# Shaping a minibinder against a bacterial mRNA interferase

The target was a bacterial mRNA interferase, a type of enzyme that cleaves messenger RNA.

Target sequence: MKNDNLPKRGDIWLTNFDPTIGAEIRKIRPAIIISSDGIGRLPIKLIAPITDWKNYFNNDSWHIKIEPDLENNLSKVSTVDLLQIRGMDLQRLVKKIGVCSSEVMDKISAGIALLVEYEG

The site comprised a helical stretch from D106 to L114, the tail from E117 to G120, and a neighbouring patch from N58 to S61. The starting binder, 71 residues long, met it mainly with its second and third helices.

Starting binder: MREVREEAYRLEREFEAMGDGGTRAEKEALARRVRVQMKRALRESKRHPEFANQYHELYPMLAIIFFKLKR

A model of the two together, with the target as the first chain:
């Protein structure tokens, strides 16, 4: 009945990205769950990794800036990398560390819309 | 892209002025106008790569407004 540990959209979880190849994100890193909670039965979530912020990201819409706050528990200014979105089995999720603000989730949605050329 | 930018900020002001008080019909009407500018921003950026910065400024702003109006 109560599913306090069930991963939900907006959660930030330490996530195991290995094994990977090429330019794919590696190691265990924070990630944001971006898929809708109502998608269905499969234990698959769309997630986006969180990495360090770099100042030259200001020129694009797929590196979403996220600043540490009391709810997200990040230690430094970070980036949600929307080019590294992956469908991942729940078994890759290690530990919930926080929750992303609704304002950042809105920017994530807008960035995804840009990347897929959504026209409404 | 100059025209898209001007209209985008006008639409943002209309959205802010509506606040929580808009009817469904008013929200839908504004959403259609926002959608037009999202399409224009995309089209202009494809035709004119030098507008990439304006595109990255304007499209996400419009998309956030659009999604909020459709909720």
């Amino acid at each position: 009945m109560k599913n306090d540990n069930l991963p939900k959209r907006g959660d930030i979880w330490l996530t195991n990205f290995d094994p990977t190849i090429g330019a794919e994100i590696r190691k265990i890193r924070p990630a944001i769950i971006i898929s809708s909670d109502g998608i269905g039965r499969l234990p698959i979530k769309l997630i986006a990794p969180i990495t360090d912020w770099k100042n030259y990201f200001n020129n694009d819409s797929w590196h979403i800036k996220i600043e540490p706050d009391l709810e997200n528990n990040l230690s430094k200014v970070s980036t949600v990398d929307l080019l590294q979105i992956r469908g991942m089995d729940l078994q890759r999720l290690v530990k919930k560390i926080g929750v992303c603000s609704s304002e950042v989730m809105d920017k994530i949605s807008a960035g995804i819309a840009l990347l897929v050329e959504y026209e409404g | 892209m100059r025209e898209v930018r001007e209209e985008a900020y006008r639409l943002e002001r209309e959205f802010e002025a509506m606040g929580d008080g808009g009817t469904r019909a008013e929200k839908e009407a504004l959403a259609r106008r926002v959608r037009v500018q999202m399409k224009r921003a995309l089209r202009e950026s494809k035709r004119h790569p030098e507008f990439a910065n304006q595109y990255h400024e304007l499209y996400p702003m419009l998309a956030i407004i659009f999604f909020k109006l459709k909720r």

All structures and binding effects described here were computed, and none was measured.

## The third helix, near target S61 and L114

The first design made the substitution E57→R at a binder position with no steady target contact. It ranked higher than the start and became the current lead. The arginine only grazed target N58 and S61, while binder Y55 and P60 lost contact with target L114 and binder H56 lost a hydrogen bond to S61. Charge reversal may have suited a target carrying D60 nearby, but the contacts did not explain the gain.

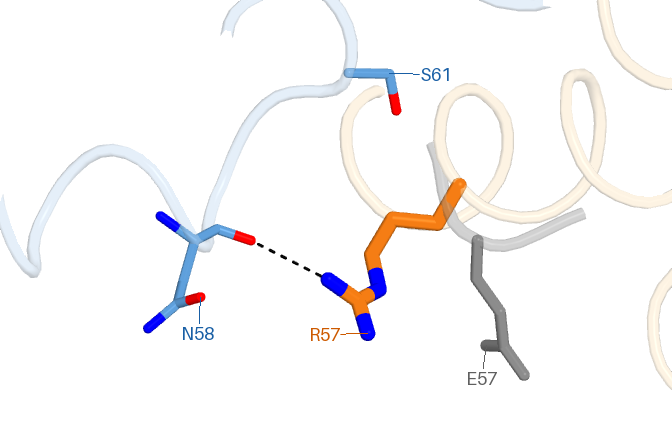
E57→R beside target N58 and S61, with the old side chain gray, the new one orange and target residues blue. Each close-up shows one of several predicted models, with close polar atoms joined by dashes; a bond that most other predictions lack is treated as absent in the text.

P60→M replaced a proline that now merely brushed target S61, A110 and L114. Predicted affinity rose, and the methionine was carried forward. It lay against target A110, G111 and L114, probably filling a shallow hydrophobic surface that proline could hardly reach. Binder N53 also engaged target N58 and N59, and binder H56 traded its backbone hydrogen bond to S61 for a side-chain one.

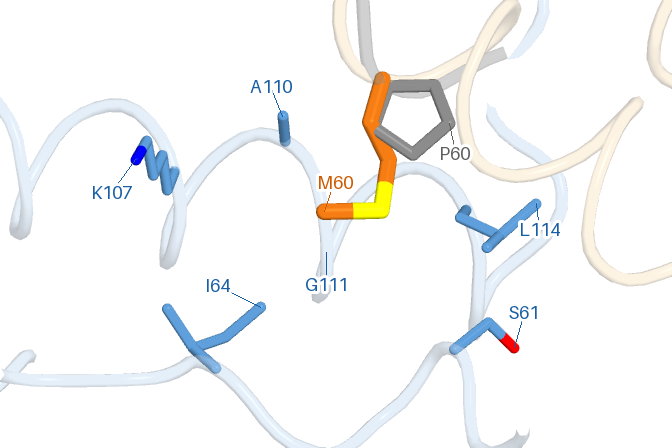
P60→M among target S61, I64, K107, A110, G111 and L114.

## Around the target's tail

On the second helix, L42→Y enlarged a residue that rested against target E117. This design scored far below the current lead. The tyrosine reached target L114 and hydrogen-bonded to E117, so added contacts were no guarantee of improvement; the ring may have been too bulky.

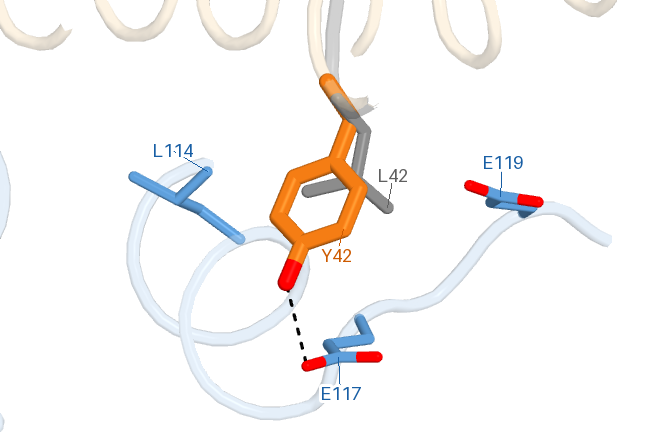
L42→Y with target L114, E117 and E119.

Y59→L removed a binder tyrosine that touched target A113 and L114 and hydrogen-bonded to the backbone of A113 and Y118. By the model, the result was much less likely to bind. Leucine kept only the L114 contact, and the hydrogen bonds from binder N53 and H56 disappeared too. The tyrosine's ring and hydroxyl apparently anchored the binder where the target's helix gave way to its tail.

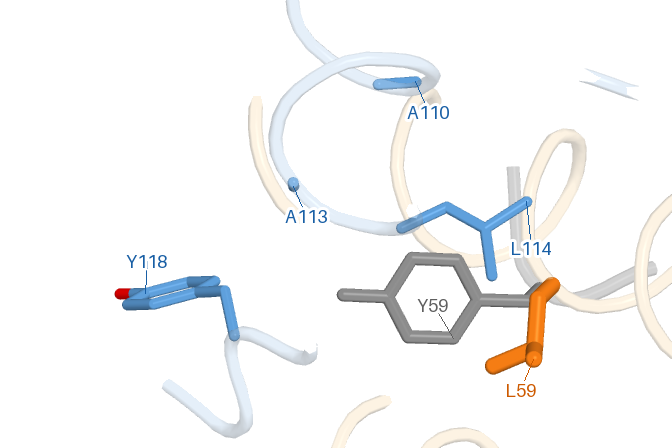
Y59→L with target A110, A113, L114 and Y118.

## Along the third helix

Binder N53 hydrogen-bonded to the backbone of target N58 and leaned on N59. With N53→V, the design came out ahead in the prediction and became the current lead. Valine kept the N59 contact without the hydrogen bond, suggesting that a compact nonpolar group served better here than a polar one that had to shed water.

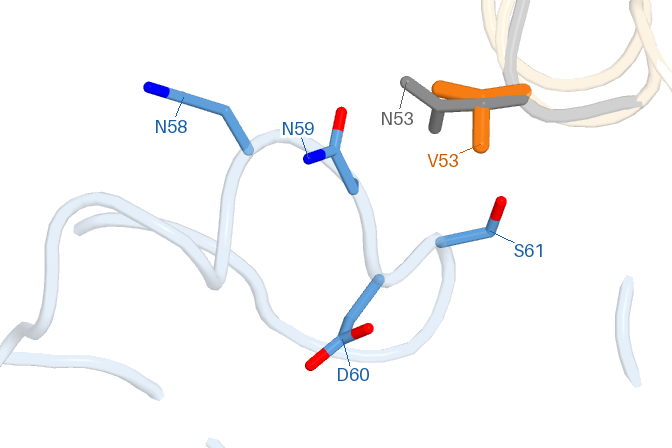
N53→V near target N58, N59, D60 and S61.

I64→S changed a binder isoleucine nestled against target D106, K107 and A110. The design ranked lower than the current lead. Serine only skimmed A110, presumably leaving uncovered the alanine and the aliphatic parts of the two charged side chains.

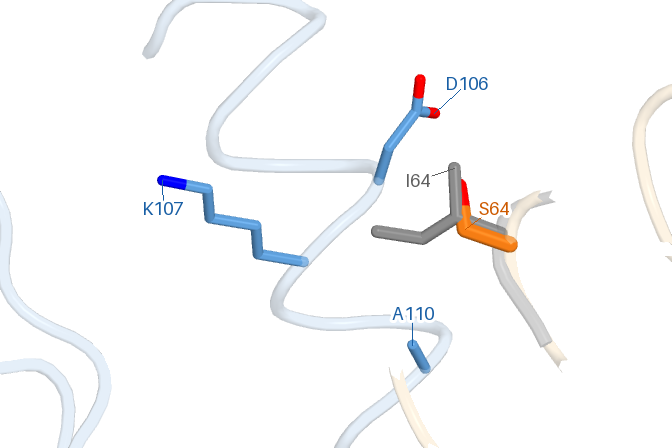
I64→S opposite target D106, K107 and A110.

Next came H56→Q, at a histidine that hydrogen-bonded to target S61 and touched both S61 and L114. Predicted affinity was essentially unchanged, so histidine stayed. Glutamine reproduced those contacts, and binder R57 gained a hydrogen bond to the backbone of target D60. A polar group of similar reach seemed sufficient.

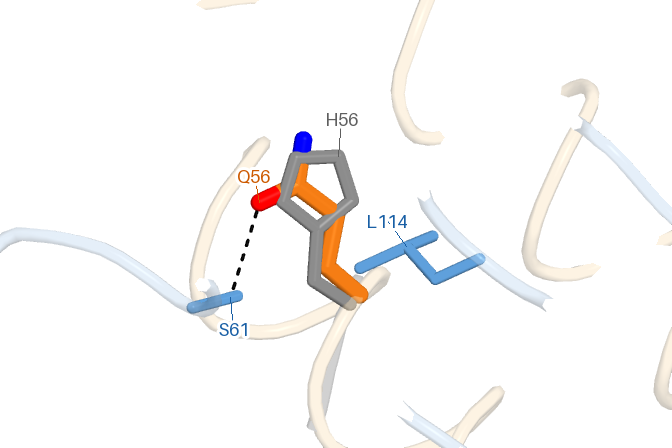
H56→Q with target S61 and L114.

## Side chains facing target E117 and Y118

L42→F put another ring in place of the binder leucine beside target E117. It scored below the current lead. Like tyrosine, phenylalanine touched target L114 as well as E117. Since both aromatics lost ground, the hydroxyl could not be the whole problem, and leucine's smaller shape probably fitted better.

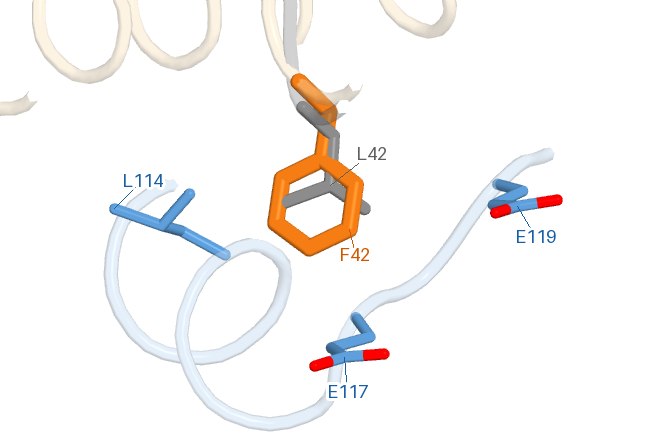
L42→F with target L114, E117 and E119.

F67→V shortened a binder side chain that lay against target S109 and Y118, and predicted affinity fell. Valine made no steady contact, and neighbouring binder F66 also lost hold of Y118. The two phenylalanines probably worked together to seat that tyrosine.

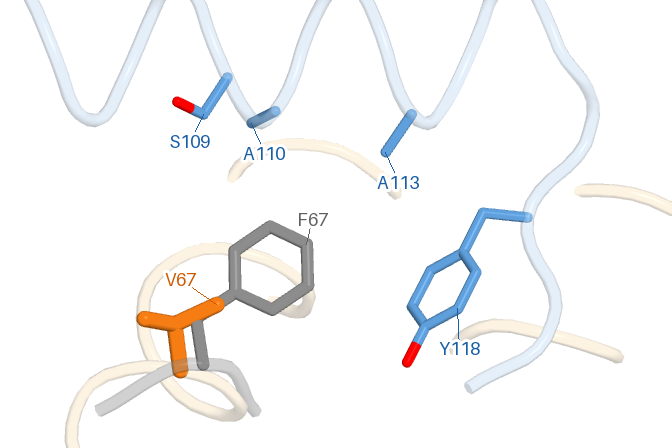
F67→V facing target S109, A110, A113 and Y118.

## The first helix

V4→F altered a binder residue with no steady target contact. The design ranked about level with the current lead and was not kept. Phenylalanine made no steady contact either, consistent with its distance from the interface.

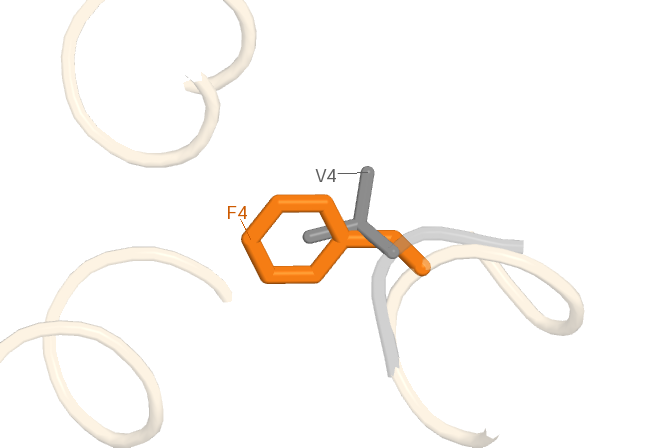
V4→F, with no target residue close enough to be drawn.

## Opposite target N59

V53→T exchanged a methyl group for a hydroxyl on the binder valine touching target N59. The design came out far behind in the prediction. It could not be placed confidently on the target, leaving no contacts to interpret. Polarity alone seemed an inadequate explanation, since asparagine had supported a bound pose here.

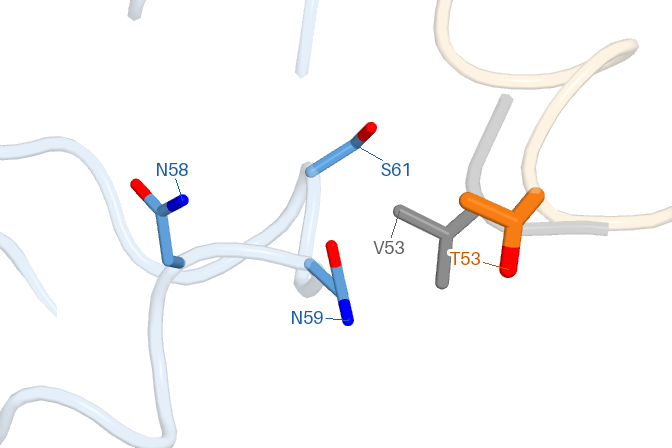
V53→T near target N58, N59 and S61.

V53→Y put a much larger residue at the same contact with target N59. It too ranked lower than the current lead, though less severely. Tyrosine spread across target N58 to S61 and hydrogen-bonded to the N58 backbone, while binder R57 lost the bond it had been making there. Binder K68 gained a salt bridge to target D106. The ring may have displaced useful interactions as it added its own.

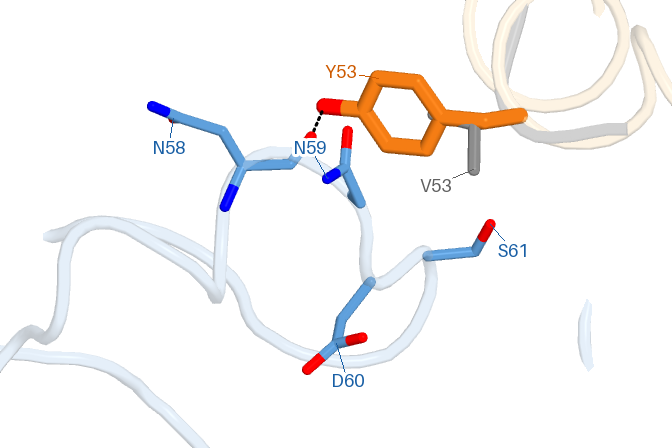
V53→Y with target N58, N59, D60 and S61.

## Around target D106 and A110

I64→P replaced the binder isoleucine covering target D106, K107 and A110. The model judged this design less likely to bind. Proline kept only A110, although binder K68 again paired with D106. As with serine, lost coverage was the likely cost, and proline may also have strained the helix.

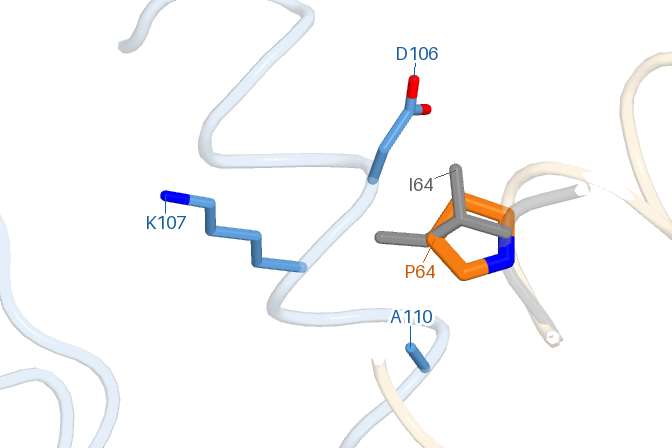
I64→P opposite target D106, K107 and A110.

The binder's terminal arginine formed a salt bridge with target D106. When R71→D reversed its charge, predicted affinity fell steeply. No reliable bound arrangement emerged, plausibly because the salt bridge was gone and two carboxylates would have faced each other.

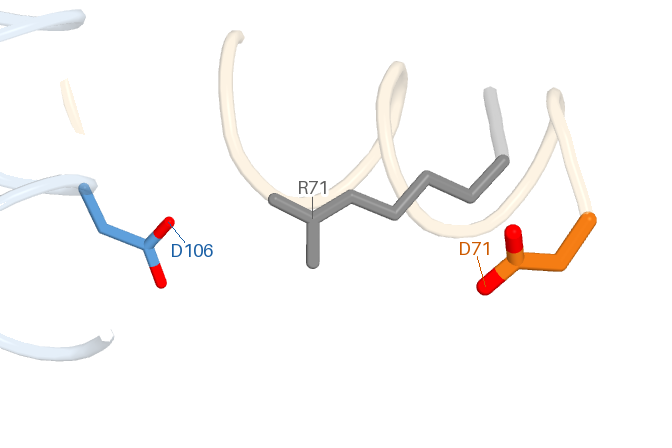
R71→D near target D106, with the variant laid onto the earlier design's pose.

R71→K kept a positive charge on the residue that paired with target D106. This design also scored far below the current lead, and its placement was likewise uncertain. Charge alone was therefore apparently insufficient. Arginine's reach and broad guanidinium group may have mattered, though no trustworthy contacts were available to confirm it.

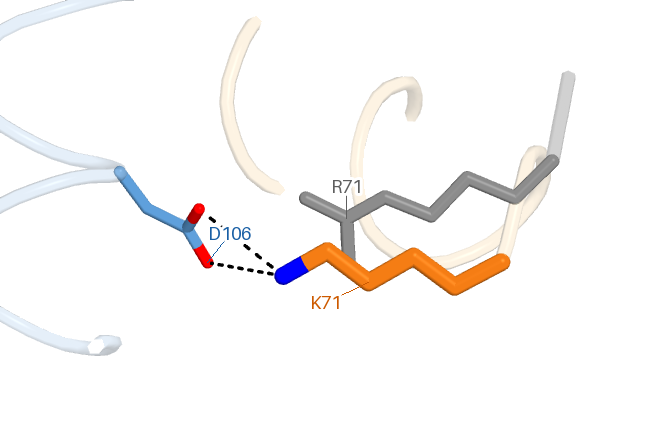
R71→K near target D106.

A63→S added a hydroxyl to the binder alanine that sat against target A110. The design came out behind in the prediction. Serine made only faint contact with A110, suggesting that this close, nonpolar junction had little use for a polar group.

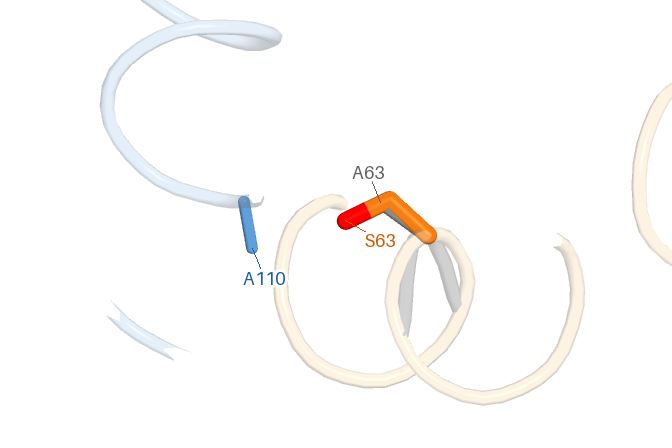
A63→S opposite target A110.

## What this target wants from a binder

The best design overall carried E57→R, P60→M and N53→V. It ranked far higher than the start and had a confidently predicted interface.

Final binder: MREVREEAYRLEREFEAMGDGGTRAEKEALARRVRVQMKRALRESKRHPEFAVQYHRLYMMLAIIFFKLKR

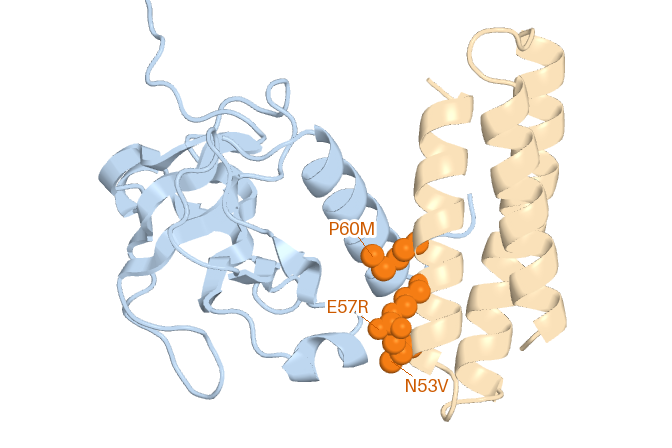
The final complex, with the target pale blue, the binder pale orange and side chains that differ from the start shown as orange spheres.

The predictions favored a nonpolar face on the binder's third helix over the target's helix: methionine at 60 to reach G111 and L114, a small alanine at 63 against A110, and isoleucine at 64 to cover D106, K107 and A110. They also favored binder Y59 for its hydrogen bonds to the target backbone, and a large ring at 67 which, with binder F66, met target Y118.

At the edges, the model preferred valine at binder position 53, histidine or glutamine at 56 for target S61, arginine over glutamate at 57, and specifically arginine at 71 for target D106. Along the target's tail, binder L42 was preferred to either aromatic tried. Binder R35, K39 and K46 also met that tail, K46 through a salt bridge to E117, but their importance went untested.

The changes to avoid, by these predictions, were rings at binder position 42, threonine or tyrosine at 53, smaller side chains at 59, 64 and 67, serine at 63, and aspartate or even lysine at 71.